Biochemist: What is the target, and where does the binder sit?

Structural biologist: It is a sulfurtransferase of the TusA family. The binder is a nanobody, modelled against a face of beta strands, the N-terminal segment and nearby loops. All structures and outcomes here come from computation, not from experiment.

Biochemist: The target sequence is: MHPEADRIIDAVGLYCPEPVLKLAEAFKTMESGRTLMITADDPGSLEDIPAWCRRTGNELVSIEEKDSIICAIIRKTSK

The starting nanobody, numbered sequentially rather than by an antibody scheme, is: QVQLVESGGGVVQAGGSLRLSCAASGSSWRVIIVAWYRQAPGNVRRLVAAIVIAFGLTNYEDSVRGRFTISRDNAENTVSLQMNSLKPEDTAIYYCNVKTKIRGSRVPYESWGQGTQVTVSS

In silico complex, binder last:
Amino acid sequence: MHPEADRIIDAVGLYCPEPVLKLAEAFKTMESGRTLMITADDPGSLEDIPAWCRRTGNELVSIEEKDSIICAIIRKTSK
Amino acid sequence: QVQLVESGGGVVQAGGSLRLSCAASGSSWRVIIVAWYRQAPGNVRRLVAAIVIAFGLTNYEDSVRGRFTISRDNAENTVSLQMNSLKPEDTAIYYCNVKTKIRGSRVPYESWGQGTQVTVSS
């Protein structure tokens, strides 16, 4: 069984702050309630993505690191 | 460099099924994301489905969600796209796309297959 999200963006190879900037840009056009998956390999993303979710009021559904790849799923809230 | 072999395309009647396969081979790299794109005549190439290999996490274009399934067969080192309930609008050239990392490098490498035609007749 494979989990899924409504959109995927890829930030592997990008350095802080670029993964969060890419996430923010994608969210400008997302409908409330939809989910986005972001992949990254900059270890700062483990702290930066949750912090961004808190600042913007979006829900961090999950964040995991495996094989030096970070994958986070974020839901856009109505805020 | 990643060597890609695609297979499984063809002609099928509406309501039918096809299974596309993409095998990636080579040494010294790790596959990160495998995706299927399609391009209909006169249109741009668009994402159909993707899988993030390390997590098994998937993404689908809305129009294929529930009908198409992307999966990995670790035993054969292949990624497949099972396409069910096919419609004439699914007619397109389907391309396998692979993003890899070479050991010791942050810069990912992207490879495309040559494409396989899928034709769905009504």

Is K101→H something I'd regret ordering, binding-wise?

Structural biologist: Not really; predicted binding is about unchanged. K101 in CDR3 forms a salt bridge with target D41, whereas histidine lies against target V12. The new packing may offset the lost charge pair. The starting design remains the incumbent, our best so far.

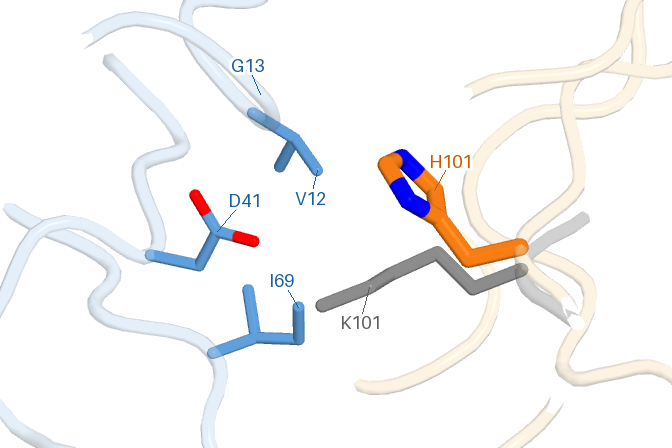
K101→H near target V12, G13 and D41, with the old side chain gray, the new one orange and target residues blue. Dashes in these pictures mark polar contacts in a single prediction; a bond that most other predictions lack is treated as absent in the text.

Biochemist: So if I introduce F55→D, does binding go down?

Structural biologist: Yes, it is predicted to drop. The CDR2 phenylalanine rests on target E64, E65, K66, I69 and C71. The mutant has no reliable pose, but losing the ring and placing a negative charge near glutamates is a plausible cause.

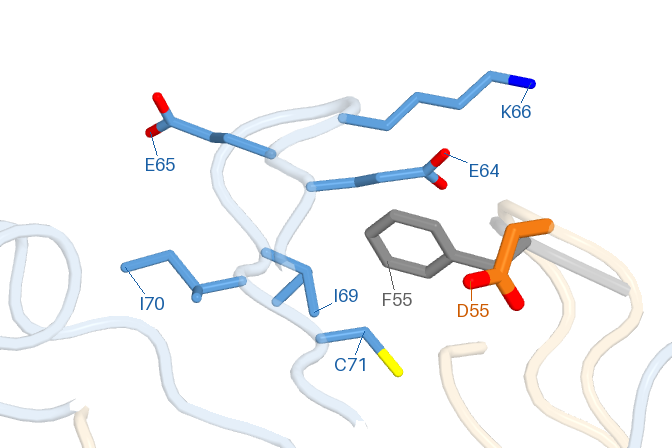
F55→D laid onto the earlier design's pose, with target E64, E65, K66, I69 and C71.

Biochemist: What consequence does F55→I + R106→K have for binding?

Structural biologist: Predicted binding becomes weaker, and the binder cannot be placed with confidence. R106 in CDR3 normally pairs with target D41, leans on Y15 and hydrogen bonds to the L14 backbone. Lysine keeps the charge but lacks the flat guanidinium group, while isoleucine is greasy but not aromatic. Either mutation could be responsible.

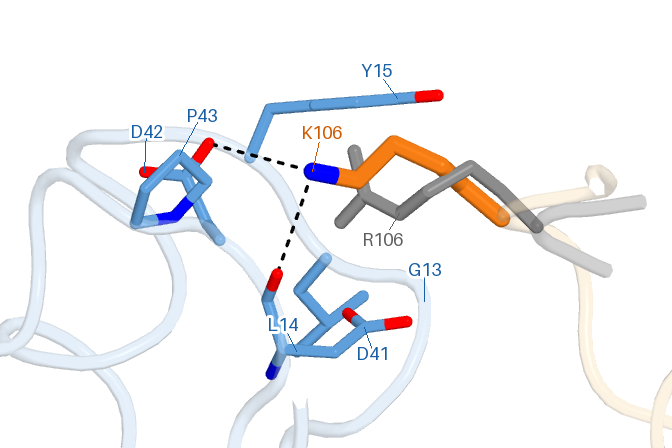
R106→K with target L14, Y15, D41 and D42.

Biochemist: Would I regret ordering I32→D?

Structural biologist: Probably; computed binding gets worse. I32 in CDR1 sits against target I69, one hydrophobic side chain on another. No dependable pose emerges with aspartate, presumably because a carboxylate gives up water there and finds no partner.

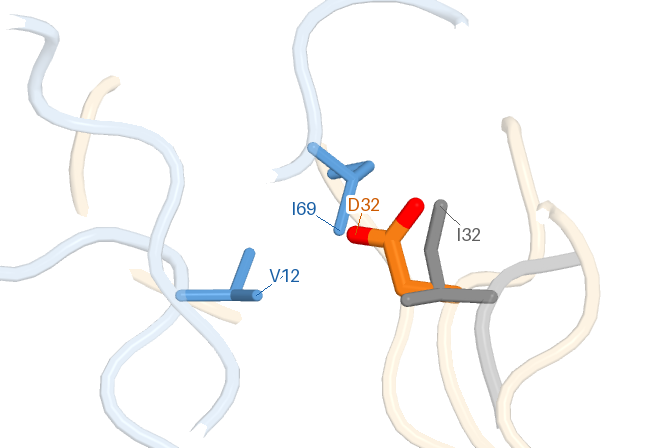
I32→D with target V12 and I69.

Biochemist: If I introduce P108→Y, does binding go down?

Structural biologist: No, it holds roughly steady in the prediction. The CDR3 proline only grazes target V12 and G13, and tyrosine makes fuller contact with both. Elsewhere, binder R30 gains a salt bridge to target D67, while binder D62 nears the like charge of target D6. These shifts may cancel out, and the incumbent stays.

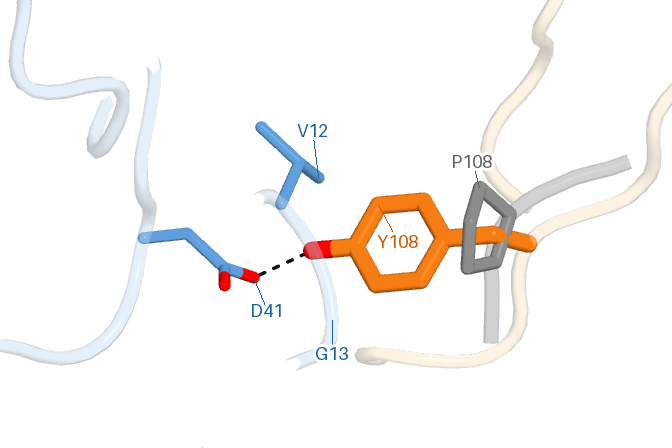
P108→Y with target V12, G13 and D41.

Biochemist: What does A54→Y do to binding?

Structural biologist: Very little, by the prediction. A54 in CDR2 hydrogen bonds through its backbone to target K66. Tyrosine instead lies on target D67 and hydrogen bonds to it. There seems to be room for a larger residue, but this exchange earns nothing and is not kept.

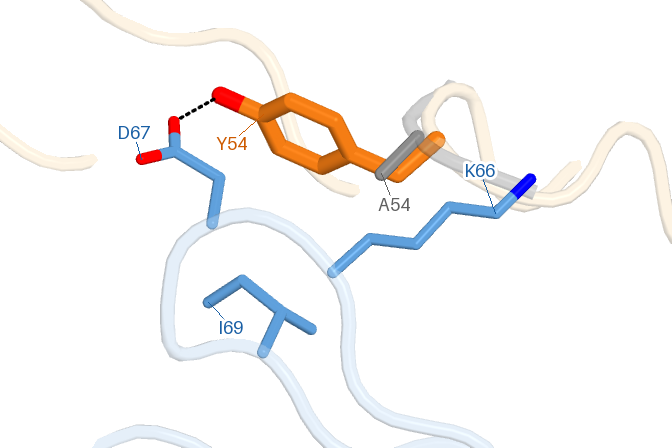
A54→Y with target K66, D67 and I69.

Biochemist: Is I51→T an order I'd regret?

Structural biologist: Not really; modelled binding is much the same. I51 in CDR2 just brushes target H2, and threonine makes no consistent contact, so there is probably little to lose. We still have the starting design.

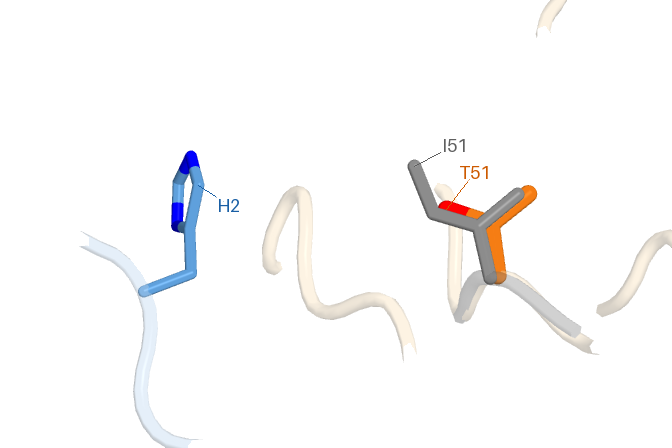
I51→T with target H2.

Biochemist: And if I introduce K99→D, does binding fall?

Structural biologist: Yes, it is expected to. K99 in CDR3 lies against target D10 and forms a salt bridge with it. The mutant's pose is uncertain, but reversing the charge would leave two carboxylates facing each other.

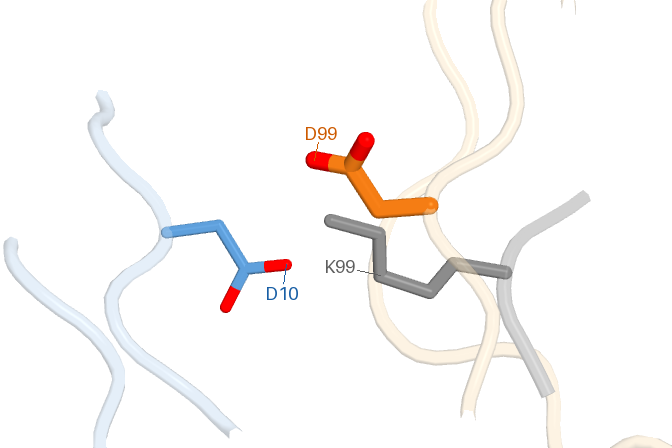
K99→D with target D10.

Biochemist: What consequence does F55→G have?

Structural biologist: Binding is predicted to weaken, with no trustworthy pose. Glycine removes the ring that covers target I69, C71 and the E64 to K66 stretch. Since it adds no charge, this suggests the ring itself matters, although a looser CDR2 backbone could contribute.

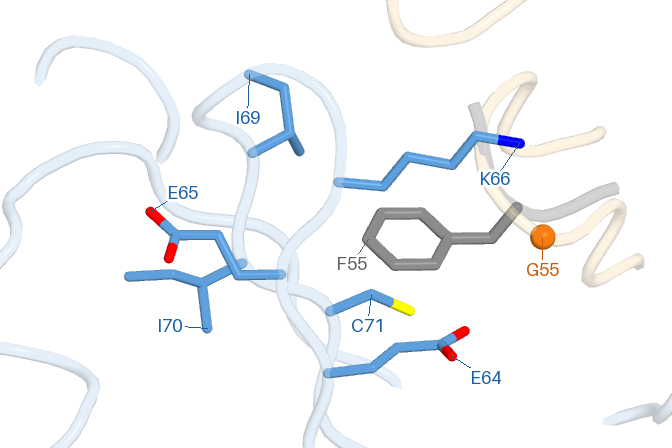
F55→G with target E64, E65, K66, I69 and C71.

Biochemist: Would I regret ordering R30→L?

Structural biologist: No, predicted binding improves greatly. R30 in CDR1 hydrogen bonds to the backbone of target D67, whereas leucine packs against D67 and I69. Binder I32 also reaches target V12, and binder I33 and A50 meet target I8. I infer that a compact, nonpolar side chain suits the surface around I69 better than a long, charged one and lets its neighbors settle in. This mutant becomes the incumbent.

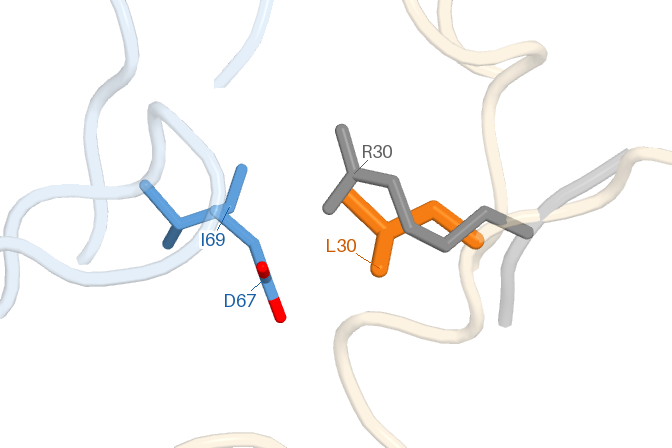
R30→L with target D67 and I69.

Biochemist: If I add V52→F to that, does binding go down?

Structural biologist: Yes, the predicted drop is large. V52 in CDR2 fits against M37 and T39 on the target's sheet. The mutant has no convincing pose, and my guess is that the space is too tight for a ring. Valine stays.

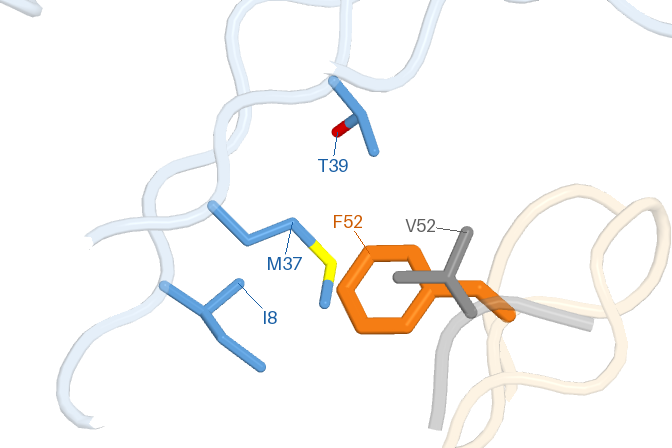
V52→F with target I8, M37 and T39.

Biochemist: What consequence does L57→W have for binding?

Structural biologist: Computed binding becomes stronger. In the incumbent, L57 in CDR2 touches target P3, M37, C71 and I73. Tryptophan keeps all of those and extends to S62, E64 and A72, while binder V52 shifts from target M37 to C71. The broad indole apparently covers a largely hydrophobic patch that leucine only partly fills. The incumbent now carries R30→L + L57→W.

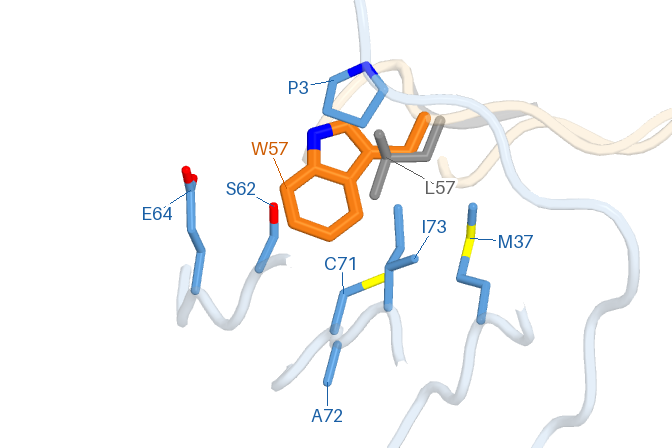
L57→W with target P3, M37, S62, E64, C71, A72 and I73.

Biochemist: Is A54→L + T100→S something I'd regret ordering?

Structural biologist: No, it improves predicted binding. A54 touches target K66 and makes a backbone hydrogen bond to it; leucine moves over to D67 and I69. Position 100 in CDR3 has no lasting target contact with either side chain. Binder I32 picks up target T39 and binder V52 regains M37, though the salt bridge from binder K99 to target D10 is lost. Leucine might succeed where tyrosine is neutral by reaching I69, but serine could act through the loop's shape, so neither gets sole credit. Both join the incumbent.

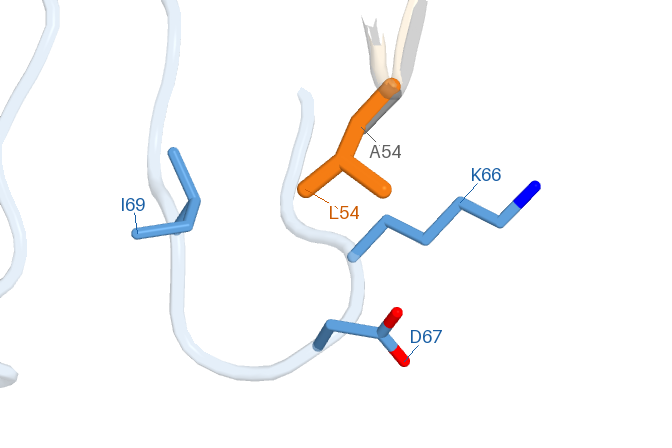
A54→L with target K66, D67 and I69.

Biochemist: So if I introduce T58→G, does binding go down?

Structural biologist: Yes, it drops in the prediction. T58 in CDR2 forms backbone-to-backbone hydrogen bonds with target P3 and A5. Glycine keeps them, so the contacts do not explain the loss. Perhaps the beta-branched threonine helps hold this segment extended. We keep it.

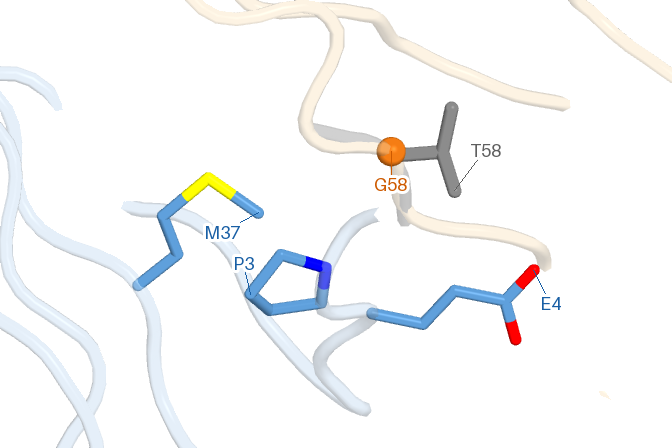
T58→G with target P3, E4 and M37.

Biochemist: What effect does G56→S have on binding?

Structural biologist: Essentially none is predicted. G56 in CDR2 hardly reaches target H2, while serine rests against it. A small contact with the chain's N-terminal end may simply be worth little. The incumbent is unchanged.

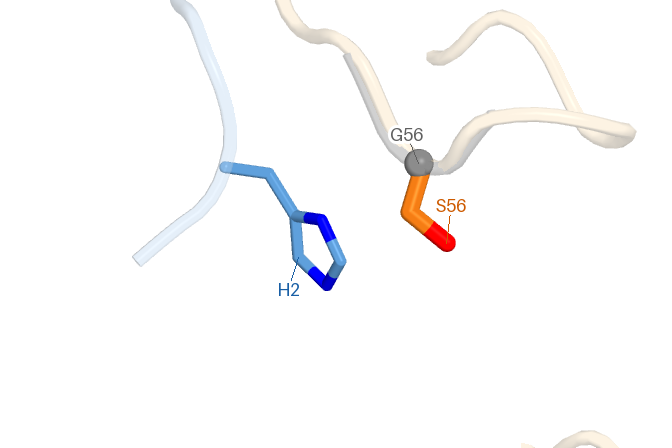
G56→S with target H2.

Biochemist: Would I regret ordering F55→Y?

Structural biologist: Very likely; predicted binding gets far worse. Tyrosine hydrogen bonds to the backbone of target E64, K66 and I69 and still lies on E64, K66 and C71. But it loses phenylalanine's packing on E65 and I69 and its backbone hydrogen bond to target H2. Binder I33 and A50 also leave target I8, and binder V52 leaves C71. Accommodating the hydroxyl seems to shift the binder, costing more in packing than the new hydrogen bonds repay.

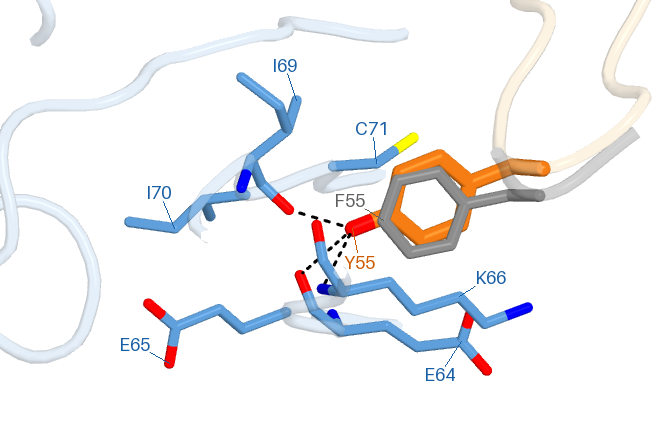
F55→Y with target E64, E65, K66, I69 and C71.

Biochemist: Which design is best overall?

Structural biologist: The one with R30→L + A54→L + L57→W + T100→S. Its modelled interface is confident, and it is predicted to bind far better than the start.

Its sequence is: QVQLVESGGGVVQAGGSLRLSCAASGSSWLVIIVAWYRQAPGNVRRLVAAIVILFGWTNYEDSVRGRFTISRDNAENTVSLQMNSLKPEDTAIYYCNVKSKIRGSRVPYESWGQGTQVTVSS

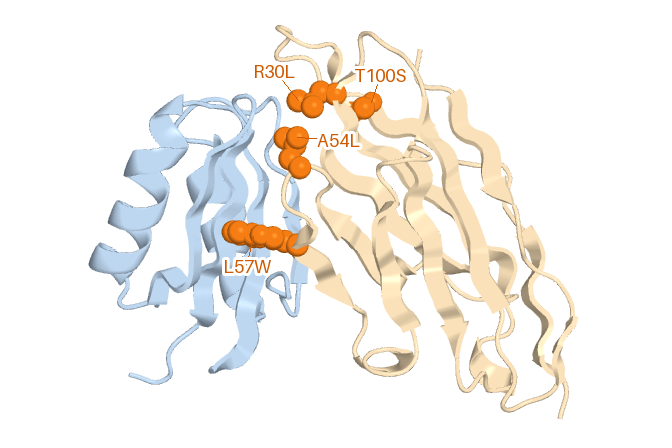
The final complex, with the target pale blue, the binder pale orange and the side chains that differ from the start as orange spheres.

Biochemist: What does this target want from a binder?

Structural biologist: The predictions favor well-fitted hydrophobic cover on its sheet. Binder L30, I32 and L54 gather around target I69, and W57 spreads across target M37, C71 and I73. Position 55 favors phenylalanine over every replacement tried, and position 52 favors compact valine over a ring.

Around that core, binder T58 and N59 hydrogen bond to the target's N-terminal backbone, and threonine is preferred to glycine at 58. Basic CDR3 residues face the acidic surface: K99 by target D10, K101 and R106 by D41, and R103 by D67. Individual salt bridges can be dispensable, as with K101, and binder positions 51, 56 and 108 tolerate the changes tried.

The predictions argue against aspartate at binder positions 32, 55 and 99, extra bulk at 52, and either removing the ring at 55 or adding a hydroxyl to it.